A glutamine on a helix of the iron donor protein CyaY, from Buchnera aphidicola, sits amid the hydrophobic side chains of the site studied here, within reach of two loops of a nanobody. No experiment stands behind what follows: the structures and the binding outcomes are all computed predictions.

Target sequence: MQMDNNQYHQLVDHVMLQIQNYLDFYINSHEIDCEIKYNMLIIEFKNKNQIIINKQEFLQEIWMATKDTGYHFQYKNQNWICKRTDINFWTIISQCCFLECNVPFYFNQKK

Starting nanobody: QVQLQESGGGLVQPGGSLRLSCTASESISRLLYIGWYRQISGKERELVARIIPVDDSIDYSDSVKGRFTITRDNTKNTVYLQMNSLKRGDTAVYYCNALRLGRGGDRDIWGQGTQVTVSS

Here is the predicted structure of the unmutated complex.
């Protein structure tokens, strides 16, 4: 079962805005820059390492690149799930950010 | 390199209990997950339970929900699997397993395994 292109973009745009909104609140405390550019979201940490999140429309996936490796996510049961680990997107991006900053990130949780 | 040391396996009657321990050589908070897989003879390894430290969520396989409980002690870098109401079908080698994200791809980490036998 595949989404149409409009549904795909709406879901991924929501993910990117959620990241941007969280980091906008967070940025003043930890010197993290976040920019949405075309079909990419770029997170830049104080040490200049980056996390880059791309739309992959033809595959209906989210791709995330770190300095170390890449992750590919499929939409399953209303969640974005990493194809390699079966762990959801929010958990993986939170861990990646924690490894860069040594402080916790709670993208998908209410305070 | 992260290492995992398991203990606590053994022989138990149906309905009995065992507690497994797994100690990591570094902080559990740096792992994407840590927990337990098991391998029933002649089958592939299957997830039993795991903790995801970044958000404290816990995943259980359906076959153990309500009977097994995973907990952690961060000060000892240890996770515990309390296994209650054991059944003959729980007989397996239980492996502590963790995944560390990082350089050169993710590093899948396994303990040596501990035998759990449920037999009357």
């Amino acid at each position: 079962m595949q989404m149409d292109n409009n549904q795909y973009h709406q879901l991924v745009d929501h993910v990117m805005l959620q990241i941007q909104n969280y980091l906008d609140f967070y940025i003043n405390s930890h010197e993290i820059d976040c920019e949405i550019k075309y079909n990419m979201l770029i997170i830049e940490f104080k040490n200049k390492n980056q996390i880059i999140i791309n739309k992959q429309e033809f595959l209906q996936e989210i791709w995330m690149a770190t300095k170390d490796t890449g992750y590919h996510f499929q939409y399953k049961n209303q969640n974005w799930i990493c194809k390699r680990t079966d762990i959801n997107f929010w958990t993986i991006i939170s861990q990646c950010c924690f490894l860069e900053c040594n402080v916790p990130f709670y993208f998908n949780q209410k305070k | 390199q992260v290492q995992l040391q398991e203990s606590g396996g053994g022989l138990v009657q149906p309905g009995g209990s065992l507690r497994l321990s797994c100690t990591a050589s570094e902080s559990i908070s740096r792992l994407l997950y840590i927990g337990w897989y098991r391998q029933i003879s002649g089958k592939e390894r299957e997830l039993v339970a795991r903790i995801i430290p970044v958000d404290d969520s816990i995943d259980y396989s359906d076959s153990v929900k309500g009977r097994f409980t995973i907990t952690r002690d961060n000060t000892k870098n240890t996770v515990y699997l309390q296994m209650n109401s054991l059944k003959r079908g729980d007989t397996a080698v239980y492996y502590c397993n963790a995944l560390r994200l990082g350089r050169g791809g993710d590093r899948d980490i396994w303990g040596q395994g501990t035998q759990v036998t449920v037999s009357s």

Residues are numbered sequentially along each chain, not by an antibody scheme. The glutamine is the target's Q95. In the starting model, the binder's CDR1 lies against it and nearby I87, F98 and L99, CDR2 meets the target's T91 and S94, and CDR3 reaches its Y71, R84 and T85. Each design is made from the running best, initially this starting nanobody.

## Position 32

The first design tests L32->V, and the result is predicted to bind far more loosely than the running best. The binder's L32, in CDR1, rests against the target's I87 and Q95. With valine, the nanobody can no longer be placed reliably. Valine is also hydrophobic but is shorter and branches next to the backbone, so it may fail to fill the same space. Leucine stays.

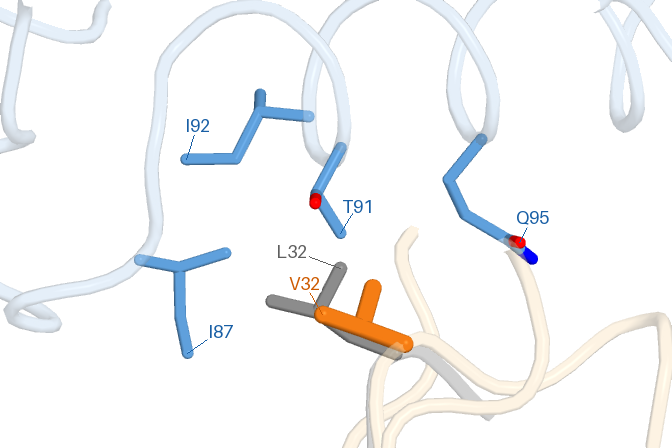
L32->V near the target's I87, T91, I92 and Q95, with the old side chain gray, the new one orange and target residues blue. Dashes in these pictures mark polar contacts in a single prediction; a bond that most other predictions lack is treated as absent in the text.

## Position 31

L31->I in the binder: likely a much poorer binder than the running best. This CDR1 leucine only grazes the target's Q95, yet the isoleucine design has no dependable docked structure. So faint a contact does not explain the loss; perhaps moving the branch point disturbs the loop. The change is dropped.

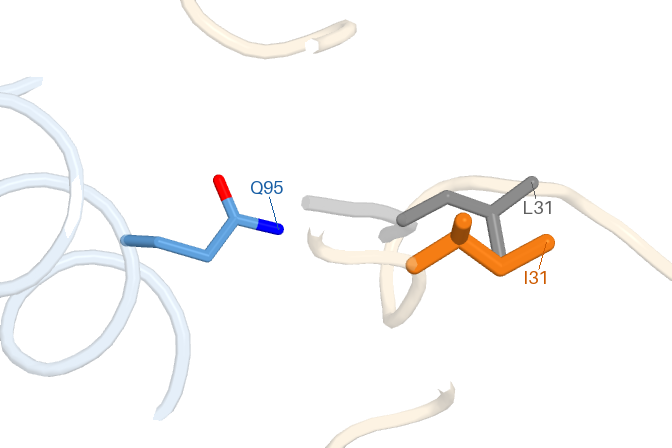
L31->I beside the target's Q95.

## Positions 30 and 104

For R30->N/G104->L, the predicted effect on binding is essentially null. The binder's R30, in CDR1, hydrogen-bonds through its backbone to the target's Q95, lies against the target's L99 and hydrogen-bonds to N102. Asparagine keeps the Q95 and L99 contacts but loses N102. In CDR3, G104 brushes the target's D68, while leucine finds no lasting partner. The N102 bond appears dispensable, unless the two changes offset each other. Neither is kept.

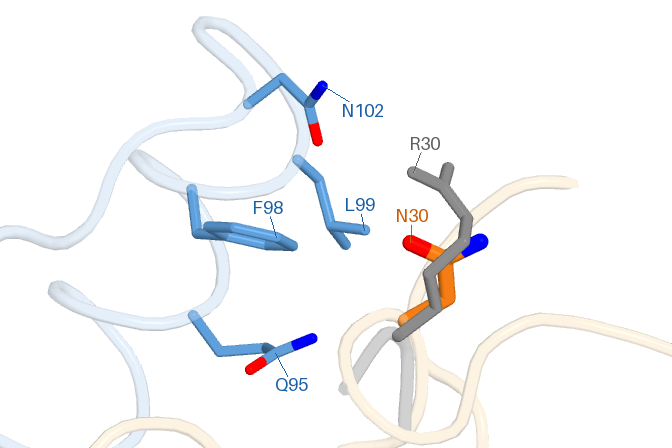
R30->N with the target's Q95, F98, L99 and N102.

## Positions 30 and 105

Here is the prediction for R30->W/G105->W: binding is sharply down. R30's contacts with the target's Q95, L99 and N102, and G105's faint ones from CDR3 with D68 and T69, give way to an uncertain placement. Two bulky rings could crowd the interface, and losing glycine could restrict the loop, but the changes cannot be judged separately. Both are discarded.

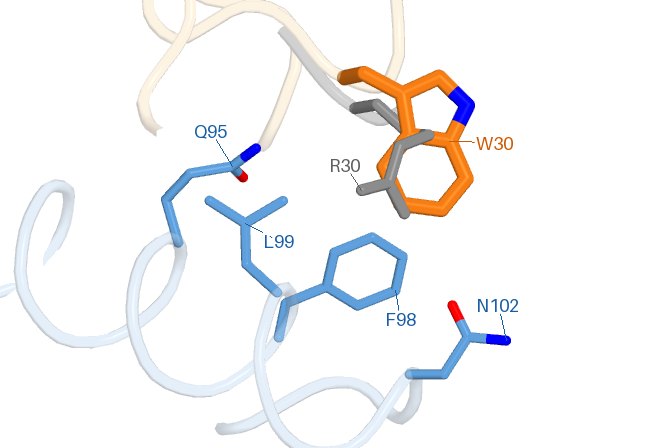
R30->W with the target's Q95, F98, L99 and N102.

## Position 106

It is D106->Q that is evaluated next, and the modelled binding is looser than in the running best. The binder's D106, in CDR3, hydrogen-bonds to the target's Y71 and forms a salt bridge with R84. The glutamine design has no well-defined binding mode. Glutamine can hydrogen-bond but is longer and uncharged, which suggests that a short, negative side chain suits this spot. Aspartate remains.

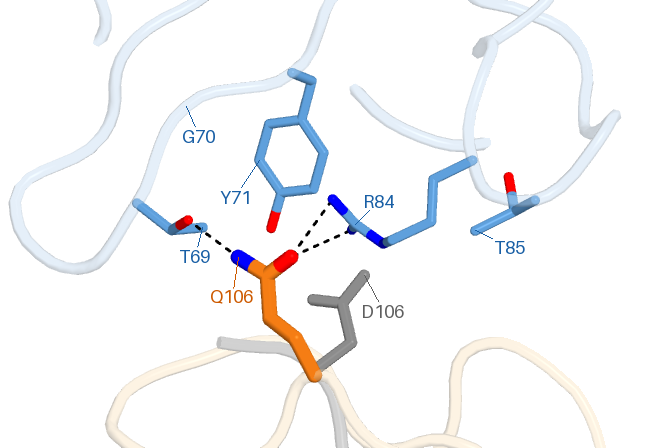
D106->Q near the target's T69, Y71, R84 and T85.

## Position 101

L101->N in the binder: likely a poorer binder than the running best. From CDR3, L101 nestles against the target's Y71 ring and Q95. With asparagine, the complex becomes uncertain. The shape is similar, so the probable cost is putting a polar amide on a surface better covered by hydrocarbon. The change is not kept.

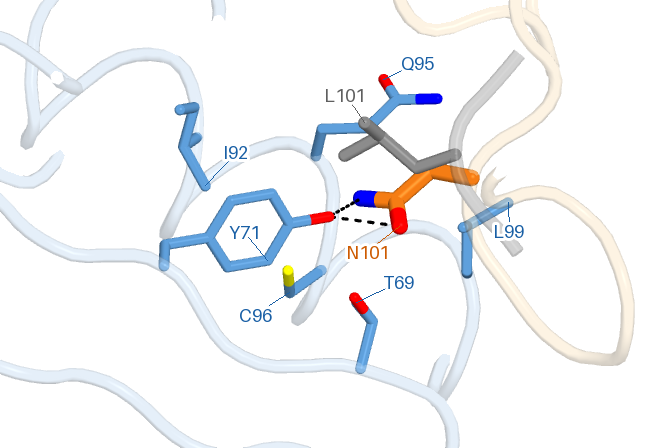
L101->N among the target's Y71, I92, Q95, C96 and L99.

## Position 50

The computed effect of R50->T on binding is strongly unfavorable. The binder's R50, in CDR2, makes only glancing contact with the target's I87, but the threonine design has no trustworthy orientation on the target. That contact alone cannot account for the result, though threonine does give up both length and charge. Arginine stays.

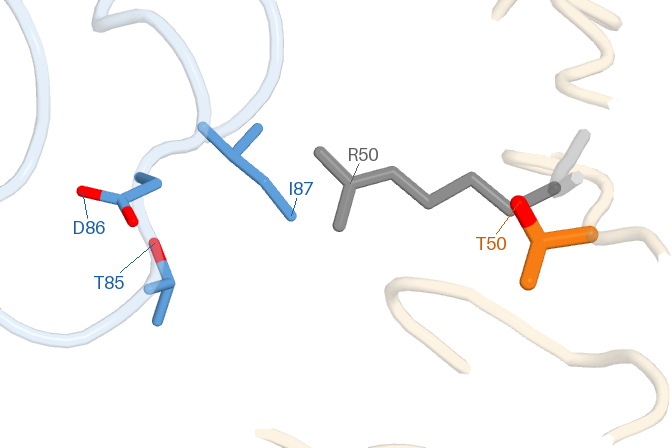
R50->T beside the target's T85, D86 and I87.

## Positions 103 and 106

For R103->N/D106->N, the prediction is that binding goes down. In CDR3, R103 only skims the target's D68, while D106 engages Y71 and R84. After the changes, no reliable complex emerges. Asparagine nearly matches aspartate's shape without its charge, so the result fits a need for the salt bridge, although position 103 may contribute. Neither change goes forward.

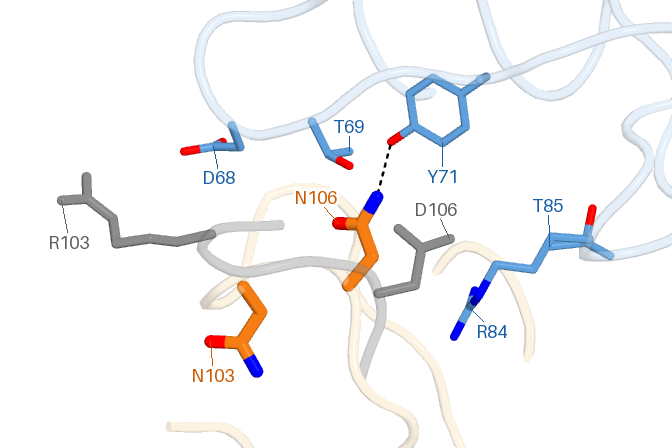
R103->N/D106->N near the target's D68, Y71 and R84.

## Positions 33 and 106

The design with Y33->E/D106->Y is expected to bind far more loosely than the running best. The binder's Y33, in CDR1, covers the target's I87, and D106 pairs with Y71 and R84. The changed nanobody cannot be positioned with confidence. Glutamate puts charge by a hydrophobic side chain, and tyrosine removes the charge facing R84; either could be responsible. Both are dropped.

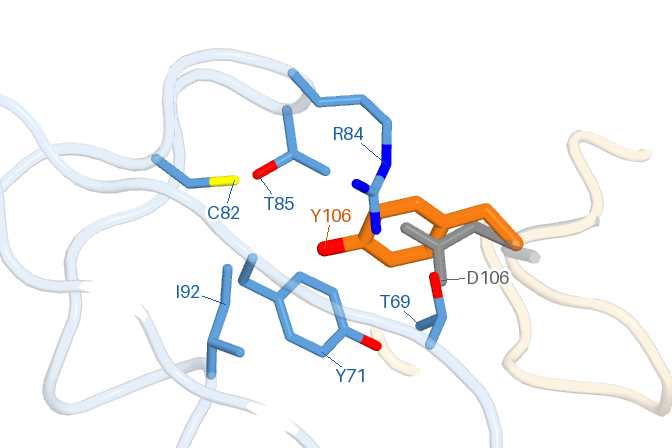
D106->Y laid onto the earlier design's pose, near the target's Y71, R84 and T85.

## Position 29

S29->R in the binder: likely a better binder than the running best. This CDR1 position lies against the target's F98 both before and after. With the partner unchanged, the reason is an inference: arginine's long chain and flat, charged tip can cover an aromatic ring more fully than serine can. This design becomes the running best.

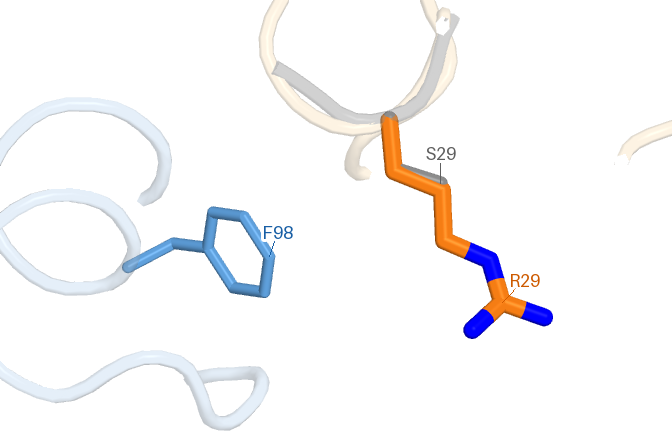
S29->R beside the target's F98.

## Positions 29 and 30

The predicted effect of R29->K/R30->W on binding is unfavorable. The binder's K29 still meets the target's F98. W30 keeps the backbone bond to Q95 and the contact with the target's L99, and adds F98, but loses N102. The loss could reflect lysine's lack of a flat tip, tryptophan's bulk, or both. The two arginines stay.

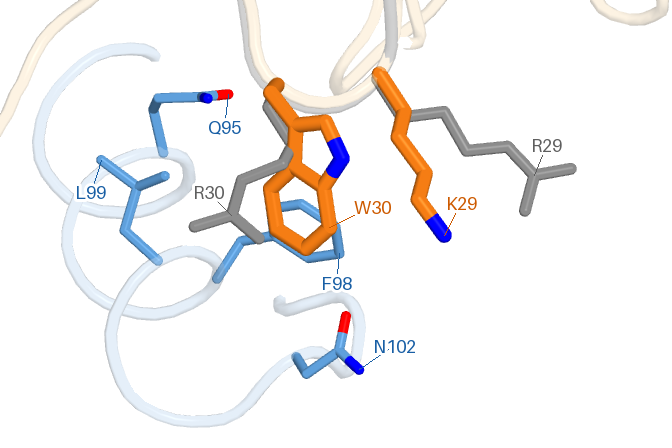
R29->K/R30->W with the target's Q95, F98, L99 and N102.

## Position 50

Here is the prediction for R50->K: binding is down. Arginine's slight touch on the target's I87 disappears, and lysine makes no consistent contact. Since the positive charge is preserved, arginine's reach or its broad hydrogen-bonding tip may be what matters. R50 is retained.

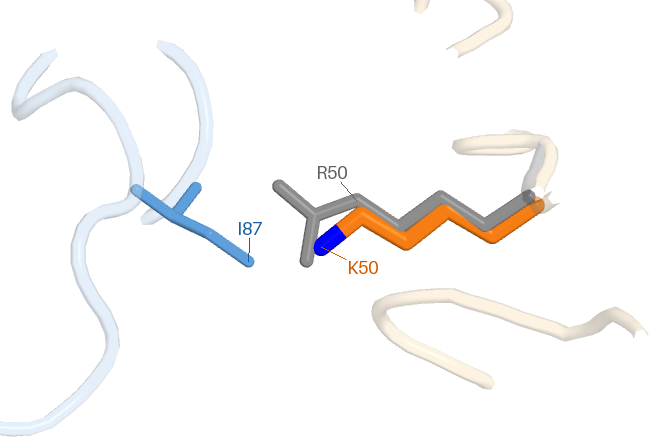
R50->K beside the target's I87.

## Position 103

It is R103->Y that is tested here, and the design is predicted to bind more tightly than the running best. Where arginine only skims the target's D68, the binder's Y103 hydrogen-bonds to it through the backbone, and the binder's D106 now also rests against the target's Y71. Because the new bond uses the main chain, tyrosine may help by seating CDR3 differently. The change is carried forward.

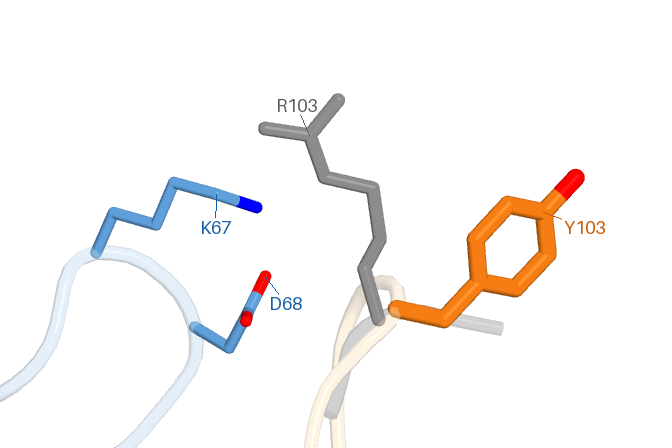
R103->Y near the target's K67 and D68.

## Positions 54 and 104

V54->N/G104->S in the binder: likely a better binder than the running best. In CDR2, V54 contacts the target's T91 and S94, whereas asparagine keeps only T91. G104 has a backbone hydrogen bond to the target's D68 in the running best, but serine has no stable contact. The binder's D55 also loses its bond to T91, and Y103 its bond to D68. These losses do not explain the gain, and neither change can be credited alone. Both are kept.

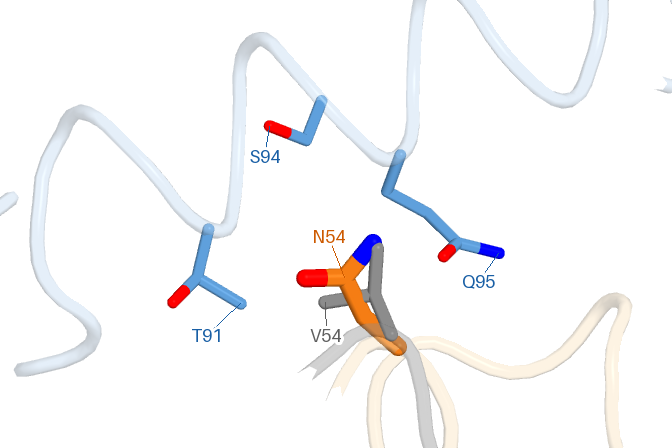
V54->N near the target's T91, S94 and Q95.

## Position 101

The computed effect of L101->V on binding is favorable. Valine keeps leucine's contacts with the target's Y71 and Q95 and adds C96. Elsewhere, the binder's R50 now hydrogen-bonds to the backbone of the target's T85 and presses against I87, and D55 regains its bond to T91. Unlike asparagine, valine keeps this position hydrophobic, and its smaller size may let the nanobody settle closer. This is the new running best.

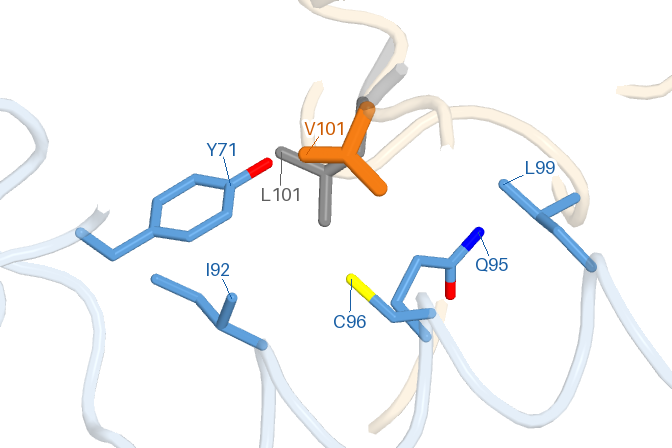
L101->V among the target's Y71, I92, Q95, C96 and L99.

## Position 50

For R50->Q, predicted binding is down by a wide margin. The binder's R50 now engages the target's T85 backbone and I87, and with glutamine no convincing docked structure remains. Taken with threonine and lysine, this suggests that arginine's combination of length and a flat, charged tip is hard to replace. The change is dropped.

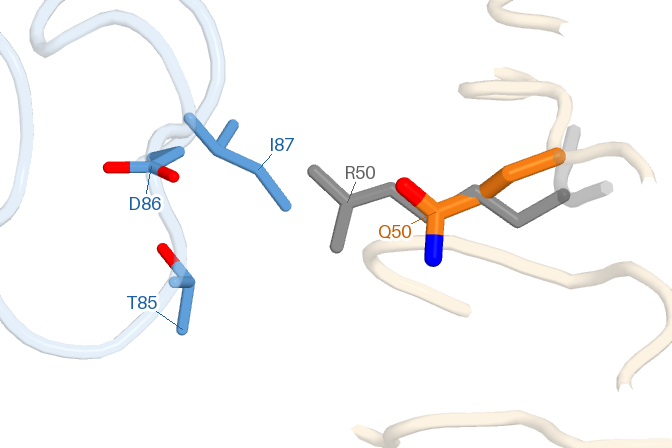
R50->Q beside the target's T85, D86 and I87.

## The resulting nanobody

The best design overall carries S29->R/V54->N/L101->V/R103->Y/G104->S. It is predicted to bind far better than the start, and its interface is modelled with confidence.

Final sequence: QVQLQESGGGLVQPGGSLRLSCTASESIRRLLYIGWYRQISGKERELVARIIPNDDSIDYSDSVKGRFTITRDNTKNTVYLQMNSLKRGDTAVYYCNALRVGYSGDRDIWGQGTQVTVSS

In this model, the binder's R29 hydrogen-bonds to the target's Q95 as well as covering F98. The binder's Y103 lies against the target's N49, Q50, T66 and K67, with hydrogen bonds involving the backbone to Q50, T66, K67 and D68.

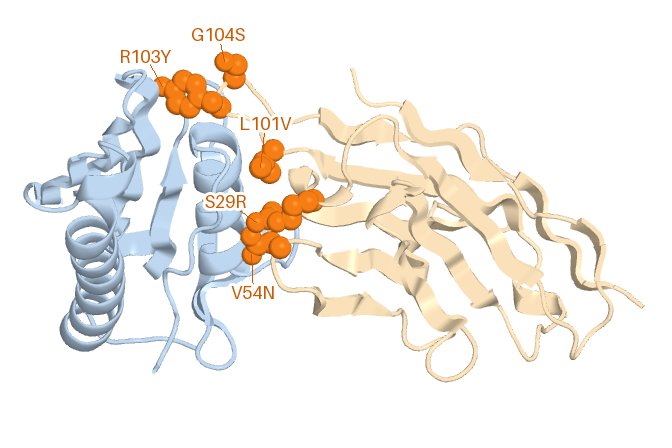
The whole final complex, with the target pale blue, the binder pale orange and side chains that differ from the start as orange spheres.

## What this target wants

The predictions favor a binder that surrounds the target's Q95 and covers the hydrophobic surface beside it. In CDR1, that means arginine at 29 against F98, a backbone hydrogen bond from 30 to Q95, and leucine at 31 and 32. The target's I87 is covered by the binder's L32, Y33, R50 and I52, with arginine preferred at 50 over every alternative tried. The binder's N54 and D55 meet the target's T91. In CDR3, the predictions favor a compact hydrophobic residue at 101, tyrosine at 103, and aspartate at 106 facing the target's Y71 and R84.

They argue against the beta-branched replacements tried at binder positions 31 and 32, a polar amide at 101, and loss of the charge at 106. Tryptophan at 30 or 105 and glutamate at 33 are also suspect, though each appears only alongside another change. Faint contact is no sign that a residue can be freely replaced, as the binder's L31 and R50 illustrate.